Mutations in a nanobody directed at a four helix bundle protein

The target was a four helix bundle protein from the Cyanobacteriota/Melainabacteria group: MGKKQKLYKLRANISSNVQQIKYLLEHCIFKSDDTLEKDILAEIALEKSEIISKMAEKIGRILNH

The starting nanobody, numbered sequentially like the target, was: QVQLVESGGGSVQAGGSLRLSCAASGSISSNVLLGWFRQAPGKEREGVAALLVLIDLPYYANSVKGRFTVSLDNAKNTVYLQMNSLKPEDTALYYCAAWQLSPSANGSPRVKFYWGQGTQVTVSA

Backbone model:
């Protein structure tokens, strides 16, 4: 897989994870009254943000090489 | 162990601006998600804005997009809500909310939710 194709895939994966976080916030975290449910959903949002951060690091390495 | 203290509420005419502040005690590196909720009289509490701290991603309820801005000052461990172009329907008690990582006895960190006592915002026509 070439450098350009790797960058497109990383960008697409970041975009997908961002959309999933927005869905959790809008439909679950902002609407739920259950404190335990909010904590679990915030953990999922954190996991997705860690995935995004790692993908951003990979993009940086590709661009600096 | 986390304490959240809101300030900056008050009364303002429609079209005006206010900036809410929320000072949080505890470790700054522990913040996962910071946000603001509001509750108007006779209505359920609703999410207004949030900041996913690790990737600096803000999110806003549709009713406030383009008017409100959430931000974090890491040095002061303080989250802000800048509210512009205020409308009477923005009248509510505004709560600061924080989800923070805390160590557990099992060594795996857990996300815990905290909120403050709220600050009143009143927007007159």
């Amino acid at each position: 897989m070439g450098k350009k194709q790797k960058l497109y895939k990383l960008r697409a994966n970041i975009s997908s994870n961002v959309q999933q976080i927005k869905y959790l916030l809008e439909h679950c975290i902002f609407k739920s009254d259950d404190t335990l449910e909010k904590d679990i959903l915030a953990e999922i949002a954190l996991e997705k943000s860690e995935i995004i951060s790692k993908m951003a690091e990979k993009i940086g390495r590709i661009l600096n090489h | 162990q986390v304490q959240l203290v809101e300030s900056g509420g008050g009364s303002v005419q429609a079209g005006g601006s206010l900036r809410l502040s929320c000072a949080a005690s505890g470790s700054i590196s522990s913040n996962v998600l910071l946000g603001w909720f509001r509750q108007a009289p006779g209505k359920e509490r609703e999410g207004v804005a949030a900041l996913l701290v690790l990737i600096d991603l803000p999110y806003y309820a549709n009713s406030v997009k383009g008017r409100f801005t959430v931000s974090l000052d890491n040095a002061k461990n303080t989250v802000y809500l800048q509210m512009n172009s205020l409308k009477p329907e923005d009248t509510a008690l505004y709560y600061c909310a924080a989800w923070q990582l805390s160590p557990s006895a099992n060594g795996s960190p857990r996300v815990k939710f905290y909120w403050g006592q709220g600050t009143q915002v009143t927007v007159s026509a």

All structures and binding outcomes described here were predicted by computation, and none came from an assay.

The binder bearing L33R was predicted to engage the target far less tightly than the starting design, the first incumbent. L33, in CDR1, had rested against the target's L25 and I29, and with arginine no reliable binding pose emerged. A charged group was probably hard to bury against this aliphatic patch.

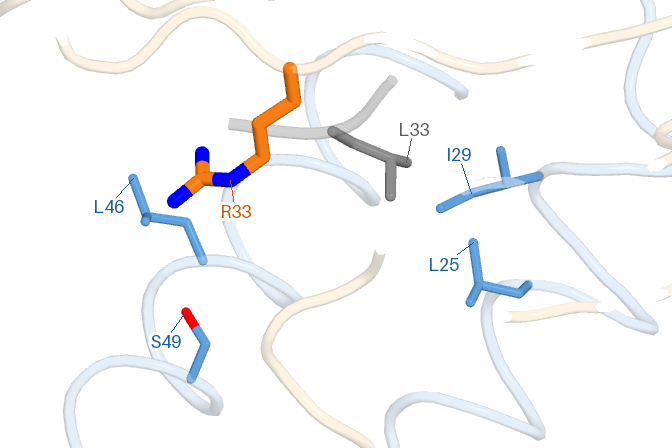
L33R, with the variant laid onto the earlier pose, near target L25, I29, L46 and S49; the old side chain is gray, the new one orange and target residues blue. The close-ups each come from a single predicted structure, whose polar contacts are dashed; only those that persist from model to model count as bonds in the text.

The next variant carried L52Q, and its predicted affinity improved. In CDR2, leucine had touched the target's I21, A45 and S49, whereas glutamine kept only S49 and hydrogen bonded to it. The binder's N31 also came into play, packing against target L46 and hydrogen bonding to its backbone and to E50. These polar contacts may have outweighed packing lost at binder positions 32, 33, 37 and 52. This variant became the incumbent.

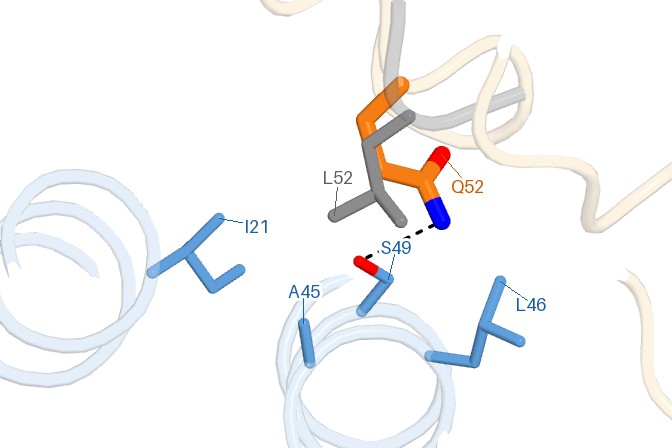
L52Q beside target I21, A45, L46 and S49.

For Q100L with V111T, both in CDR3, predicted binding held about level. Position 100 only grazed the target's L46 with either side chain. At 111, valine's packing against target D39 and E43 gave way to a hydrogen bond from threonine to the D39 backbone, and the binder's W99 gained contact with target K38. The exchange appeared to be an even one, and neither mutation was kept.

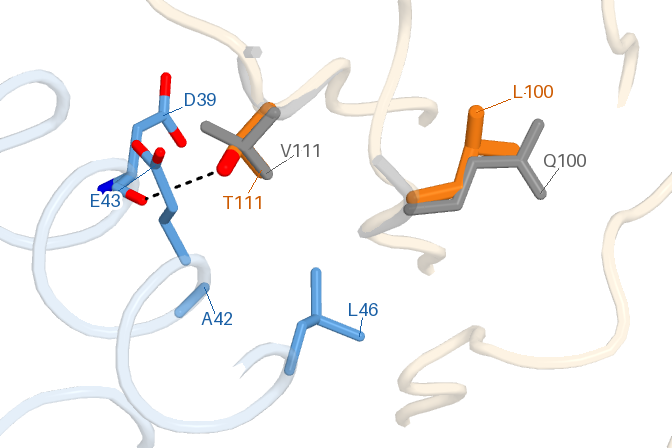
V111T and Q100L with target D39, A42, E43 and L46.

With L57V, computed affinity fell far below the incumbent's. This CDR2 leucine had lain against the target's V18 and I21, and the valine variant could not be placed with confidence. Valine is also hydrophobic, but is shorter and branches nearer the backbone, so reach and shape probably mattered here.

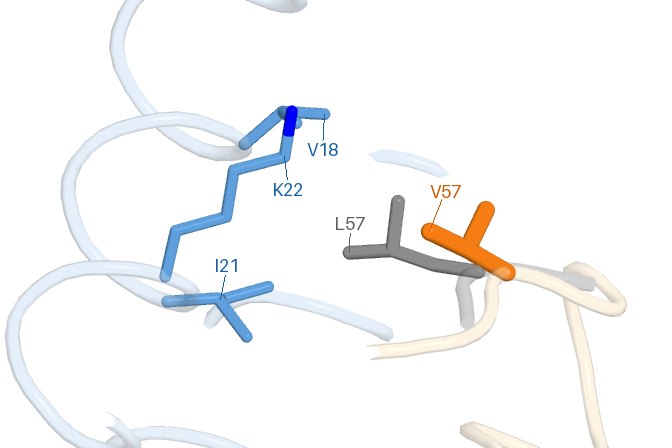
L57V, with the variant laid onto the earlier pose, near target V18, I21 and K22.

Relative to the incumbent, P58T with L101K strengthened the predicted association. Position 58, in CDR2, made no lasting target contact as either residue. In CDR3, L101 had packed against the target's E43 and L46, while lysine only brushed these and E47. Binder F37, A61 and W99 gained packing with target I29, F30 and K38, respectively, and V111 lost target D39. Lysine may have suited its acidic surroundings, and replacing proline may have relaxed the backbone, but the effects could not be separated. Both mutations were carried forward.

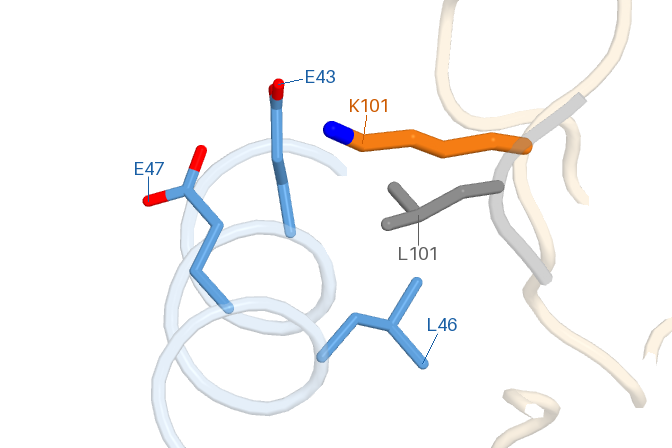
L101K beside target E43, L46 and E47.

The binder bearing L33I was expected to hold the target less tightly than the incumbent. Isoleucine retained leucine's contact with target L25 and added L46, and the binder's K101 formed a salt bridge with target E47. However, target F30 lost its packing with binder F37 and A50 and its backbone hydrogen bond with binder G47. The altered branching seemed to shift the nanobody away from F30, at a cost the new contacts did not repay.

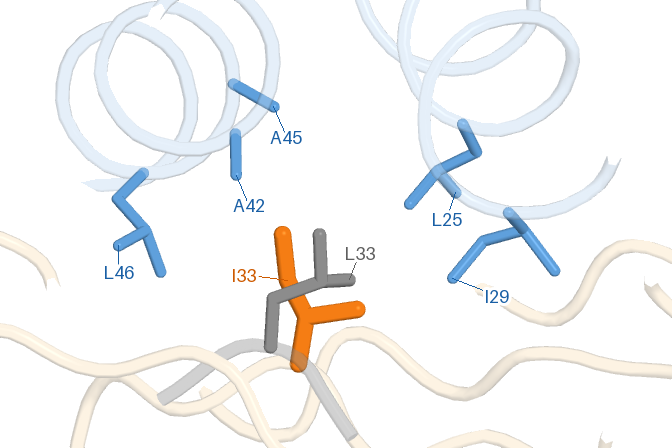
L33I among target L25, I29, A42, A45 and L46.

Q52Y and L54R were introduced together, and predicted affinity worsened sharply. The binder's Q52 had hydrogen bonded to target S49, and its L54 had covered target S49, E50 and S53. The variant yielded no dependable pose. Two large side chains may have crowded this stretch of helix, although either mutation alone could have been responsible.

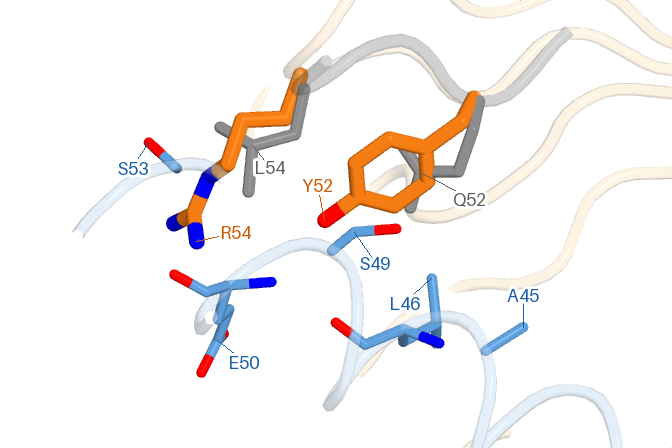
Q52Y and L54R, with the variant laid onto the earlier pose, near target A45, L46, S49, E50 and S53.

In the case of L54T with V111I, modelled binding became much weaker. Threonine scarcely reached the target's S49 and S53 and lost E50, all of which leucine had packed against. Isoleucine at 111 met target E43 just as valine had. The contacts pointed to lost coverage at position 54, though neither mutation was examined alone.

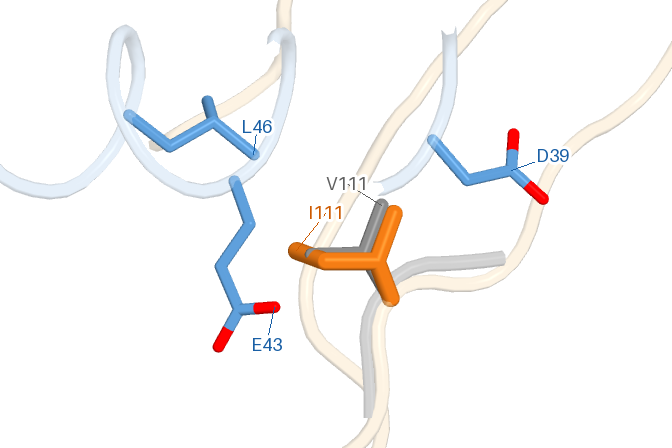
V111I beside target D39, E43 and L46.

With N31F, in CDR1, predicted affinity was greatly lowered. Asparagine had hydrogen bonded to the target's E50 and the backbone of L46, whereas phenylalanine could make no such bonds and found no stable contact. Binder V32 and K101 settled against target L46 and P109 against target L36, while binder F37 and A61 lost target I29 and F30. The amide had apparently helped to position the whole nanobody.

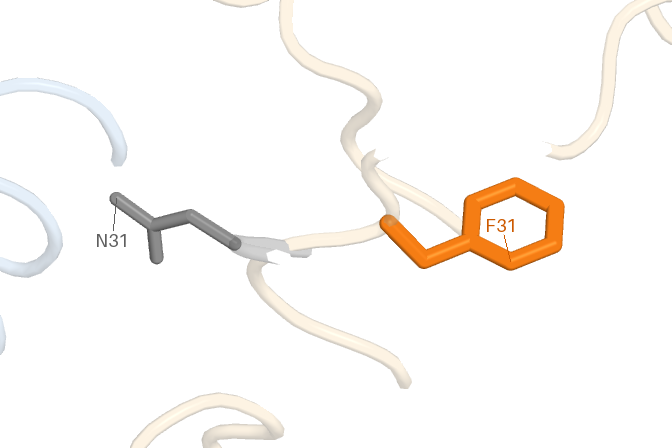
N31F, with the old binder laid onto the new pose and no target residue close enough to be drawn.

Relative to the incumbent, Q52L with F113H strengthened the computed association. The restored leucine gave up the hydrogen bond to target S49 and packed against I21. In CDR3, phenylalanine had only skimmed target T35 and D39, but histidine lay against D39 and hydrogen bonded to it. Binder I55 gained target S53, and W99 lost target I29. Since glutamine had earlier outperformed leucine at 52, histidine was a plausible source of the gain, but the background had changed and the credit remained uncertain. Both mutations entered the incumbent.

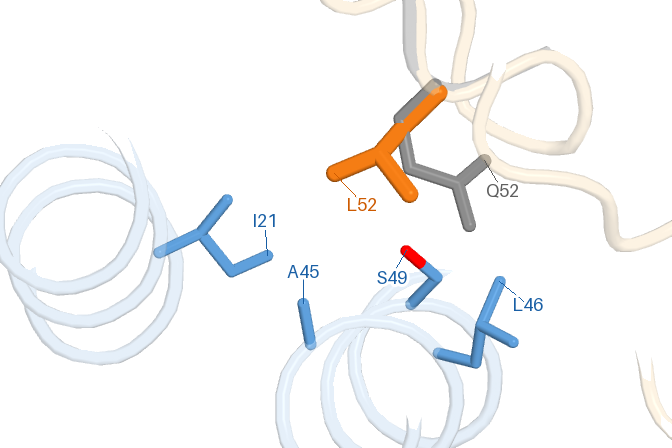
Q52L beside target I21, A45, L46 and S49.

The binder bearing N31S was predicted to engage the target less tightly than the incumbent. Serine kept none of asparagine's contacts with target L46 and E50. Binder V32 again moved onto L46, while binder L33, I55 and L57 lost target A42, S53 and V18, respectively. Polarity alone seemed insufficient, perhaps because a short hydroxyl side chain could not span the amide's partners.

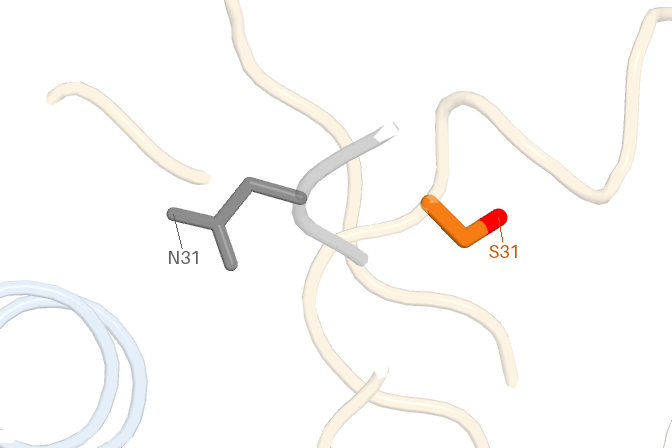
N31S, with the old binder laid onto the new pose and no target residue close enough to be drawn.

The following variant combined N31T with W99F, and its expected affinity worsened. Like serine, threonine made no persistent target contact, and the same packing was lost at binder L33, I55 and L57. Phenylalanine at 99 still lay against target K38 and A42 but lost D39, to which tryptophan had hydrogen bonded, presumably through its ring NH. Both sites thus shed hydrogen bonds, and their shares in the decline were unresolved.

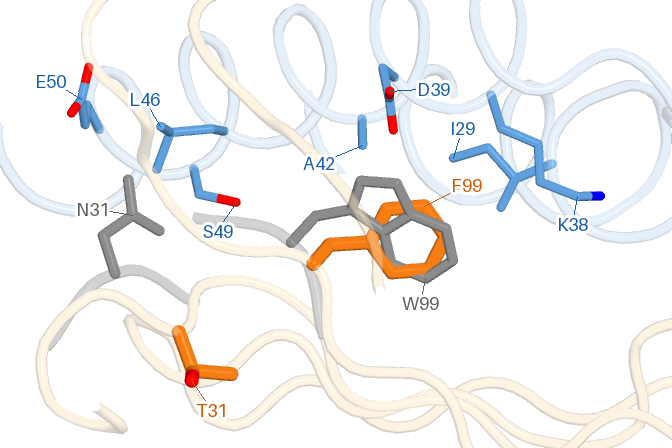
W99F and N31T with target I29, K38, D39, A42, L46, S49 and E50.

For L54F with Y59T, both in CDR2, predicted binding was essentially unchanged. Phenylalanine covered the target's S49, E50 and S53 as leucine had. Threonine preserved tyrosine's packing with target L25, E26 and F30 and its hydrogen bond to E26, while the contact with target K22 passed to binder L57. A large nonpolar group at 54 and a hydroxyl at 59 appeared sufficient, at least in combination. The incumbent was retained.

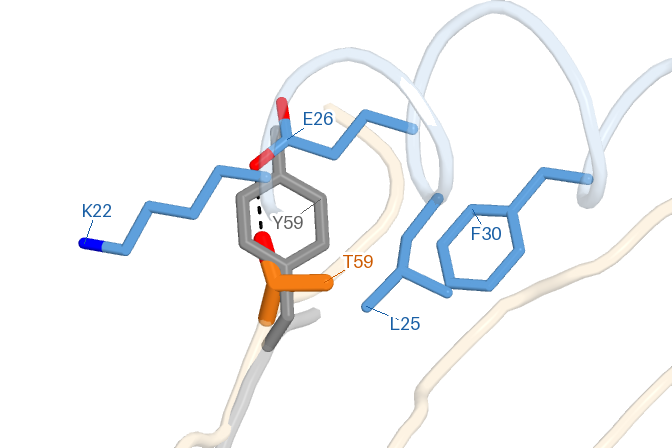
Y59T beside target K22, L25, E26 and F30.

With H113E, modelled affinity was neither appreciably raised nor lowered. Glutamate replaced histidine's hydrogen bond to target D39 with one to T35 and formed a salt bridge with K38, but it also placed a negative charge close to D39. Attraction and repulsion may have roughly cancelled, and histidine stayed.

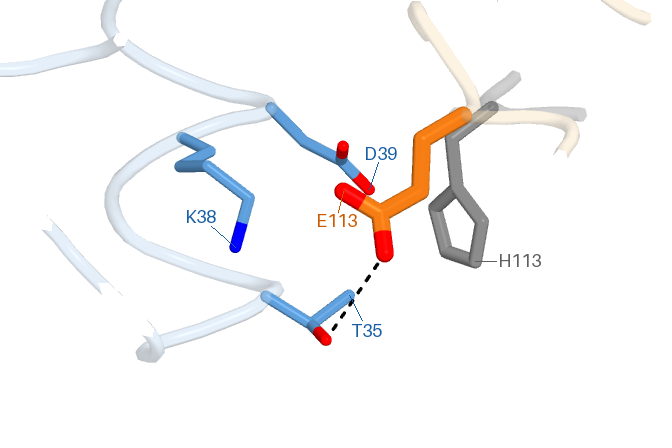
H113E among target T35, K38 and D39.

Relative to the incumbent, A50R with I55V greatly weakened the predicted association. In CDR2, A50 had sat against the target's L25 and F30, and I55 against target S49, I52 and S53. No convincing pose was found for the variant. Arginine brought bulk and charge to a nonpolar site and valine shortened a packing side chain, so either could have contributed.

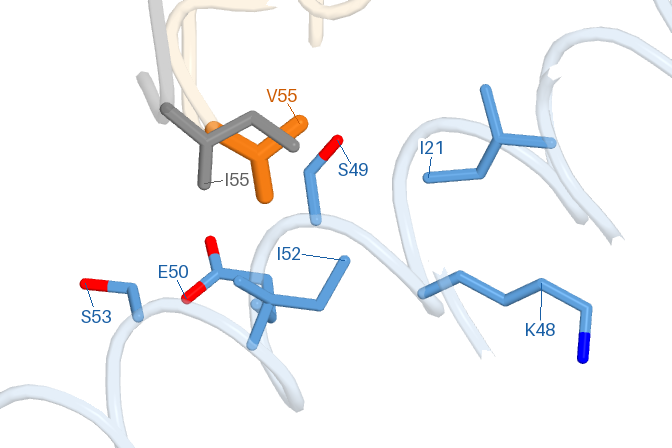
I55V, with the variant laid onto the earlier pose, near target I21, K48, S49, E50, I52 and S53.

The binder bearing A50W and L54N was computed to engage the target far less tightly than the incumbent. Tryptophan touched target L25 and F30, as alanine had. Asparagine hydrogen bonded to target S49 and its backbone but gave up leucine's packing. Binder N31 lost its bond to target E50, and binder F37 and I55 lost target I29 and S53. Bulk at 50 may have wedged the surfaces apart, or lost coverage at 54 may have loosened them. Neither mutation was kept.

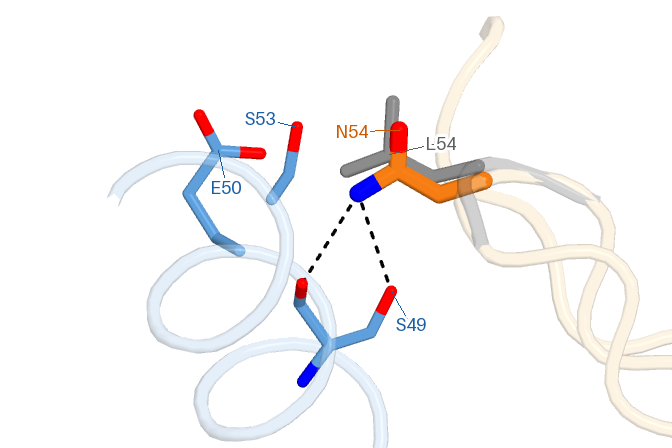
L54N beside target S49, E50 and S53.

The best design overall differed from the start by P58T, L101K and F113H, position 52 having returned to leucine. It was predicted to bind far better than the starting nanobody, with a confidently modelled interface, and its sequence was: QVQLVESGGGSVQAGGSLRLSCAASGSISSNVLLGWFRQAPGKEREGVAALLVLIDLTYYANSVKGRFTVSLDNAKNTVYLQMNSLKPEDTALYYCAAWQKSPSANGSPRVKHYWGQGTQVTVSA

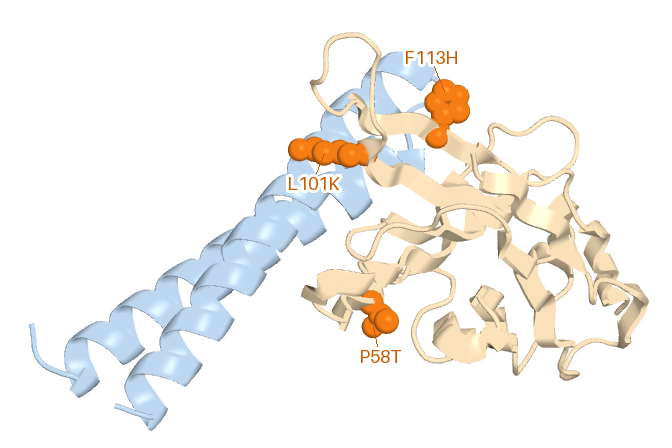
The final complex, with the target pale blue, the binder pale orange and side chains differing from the start as orange spheres.

Against the target's nonpolar stretch of V18, I21, L25, I29 and F30, the predictions favored closely fitted hydrophobic side chains, notably leucine at binder positions 33 and 57. Target F30 was further held by binder A50, Y59, A61 and the backbone of G47. Around target S49 to S53, they favored leucine or phenylalanine at binder 54 beside isoleucine at 55, while either leucine or glutamine could serve at 52.

At the target's acidic residues, the predictions favored well-placed hydrogen bond donors: asparagine at binder 31 for E50 and the L46 backbone, a hydroxyl at 59 for E26, and tryptophan at 99 and histidine at 113 for D39, although glutamate at 113 did about as well through other partners. Threonine at 58 and lysine at 101 were favored as a pair. The clearest things to avoid were replacing N31, putting charge or different branching at 33, and shortening 57. Bulk at 50 and polar or charged residues at 54 also accompanied large predicted losses, but were seen only alongside other mutations.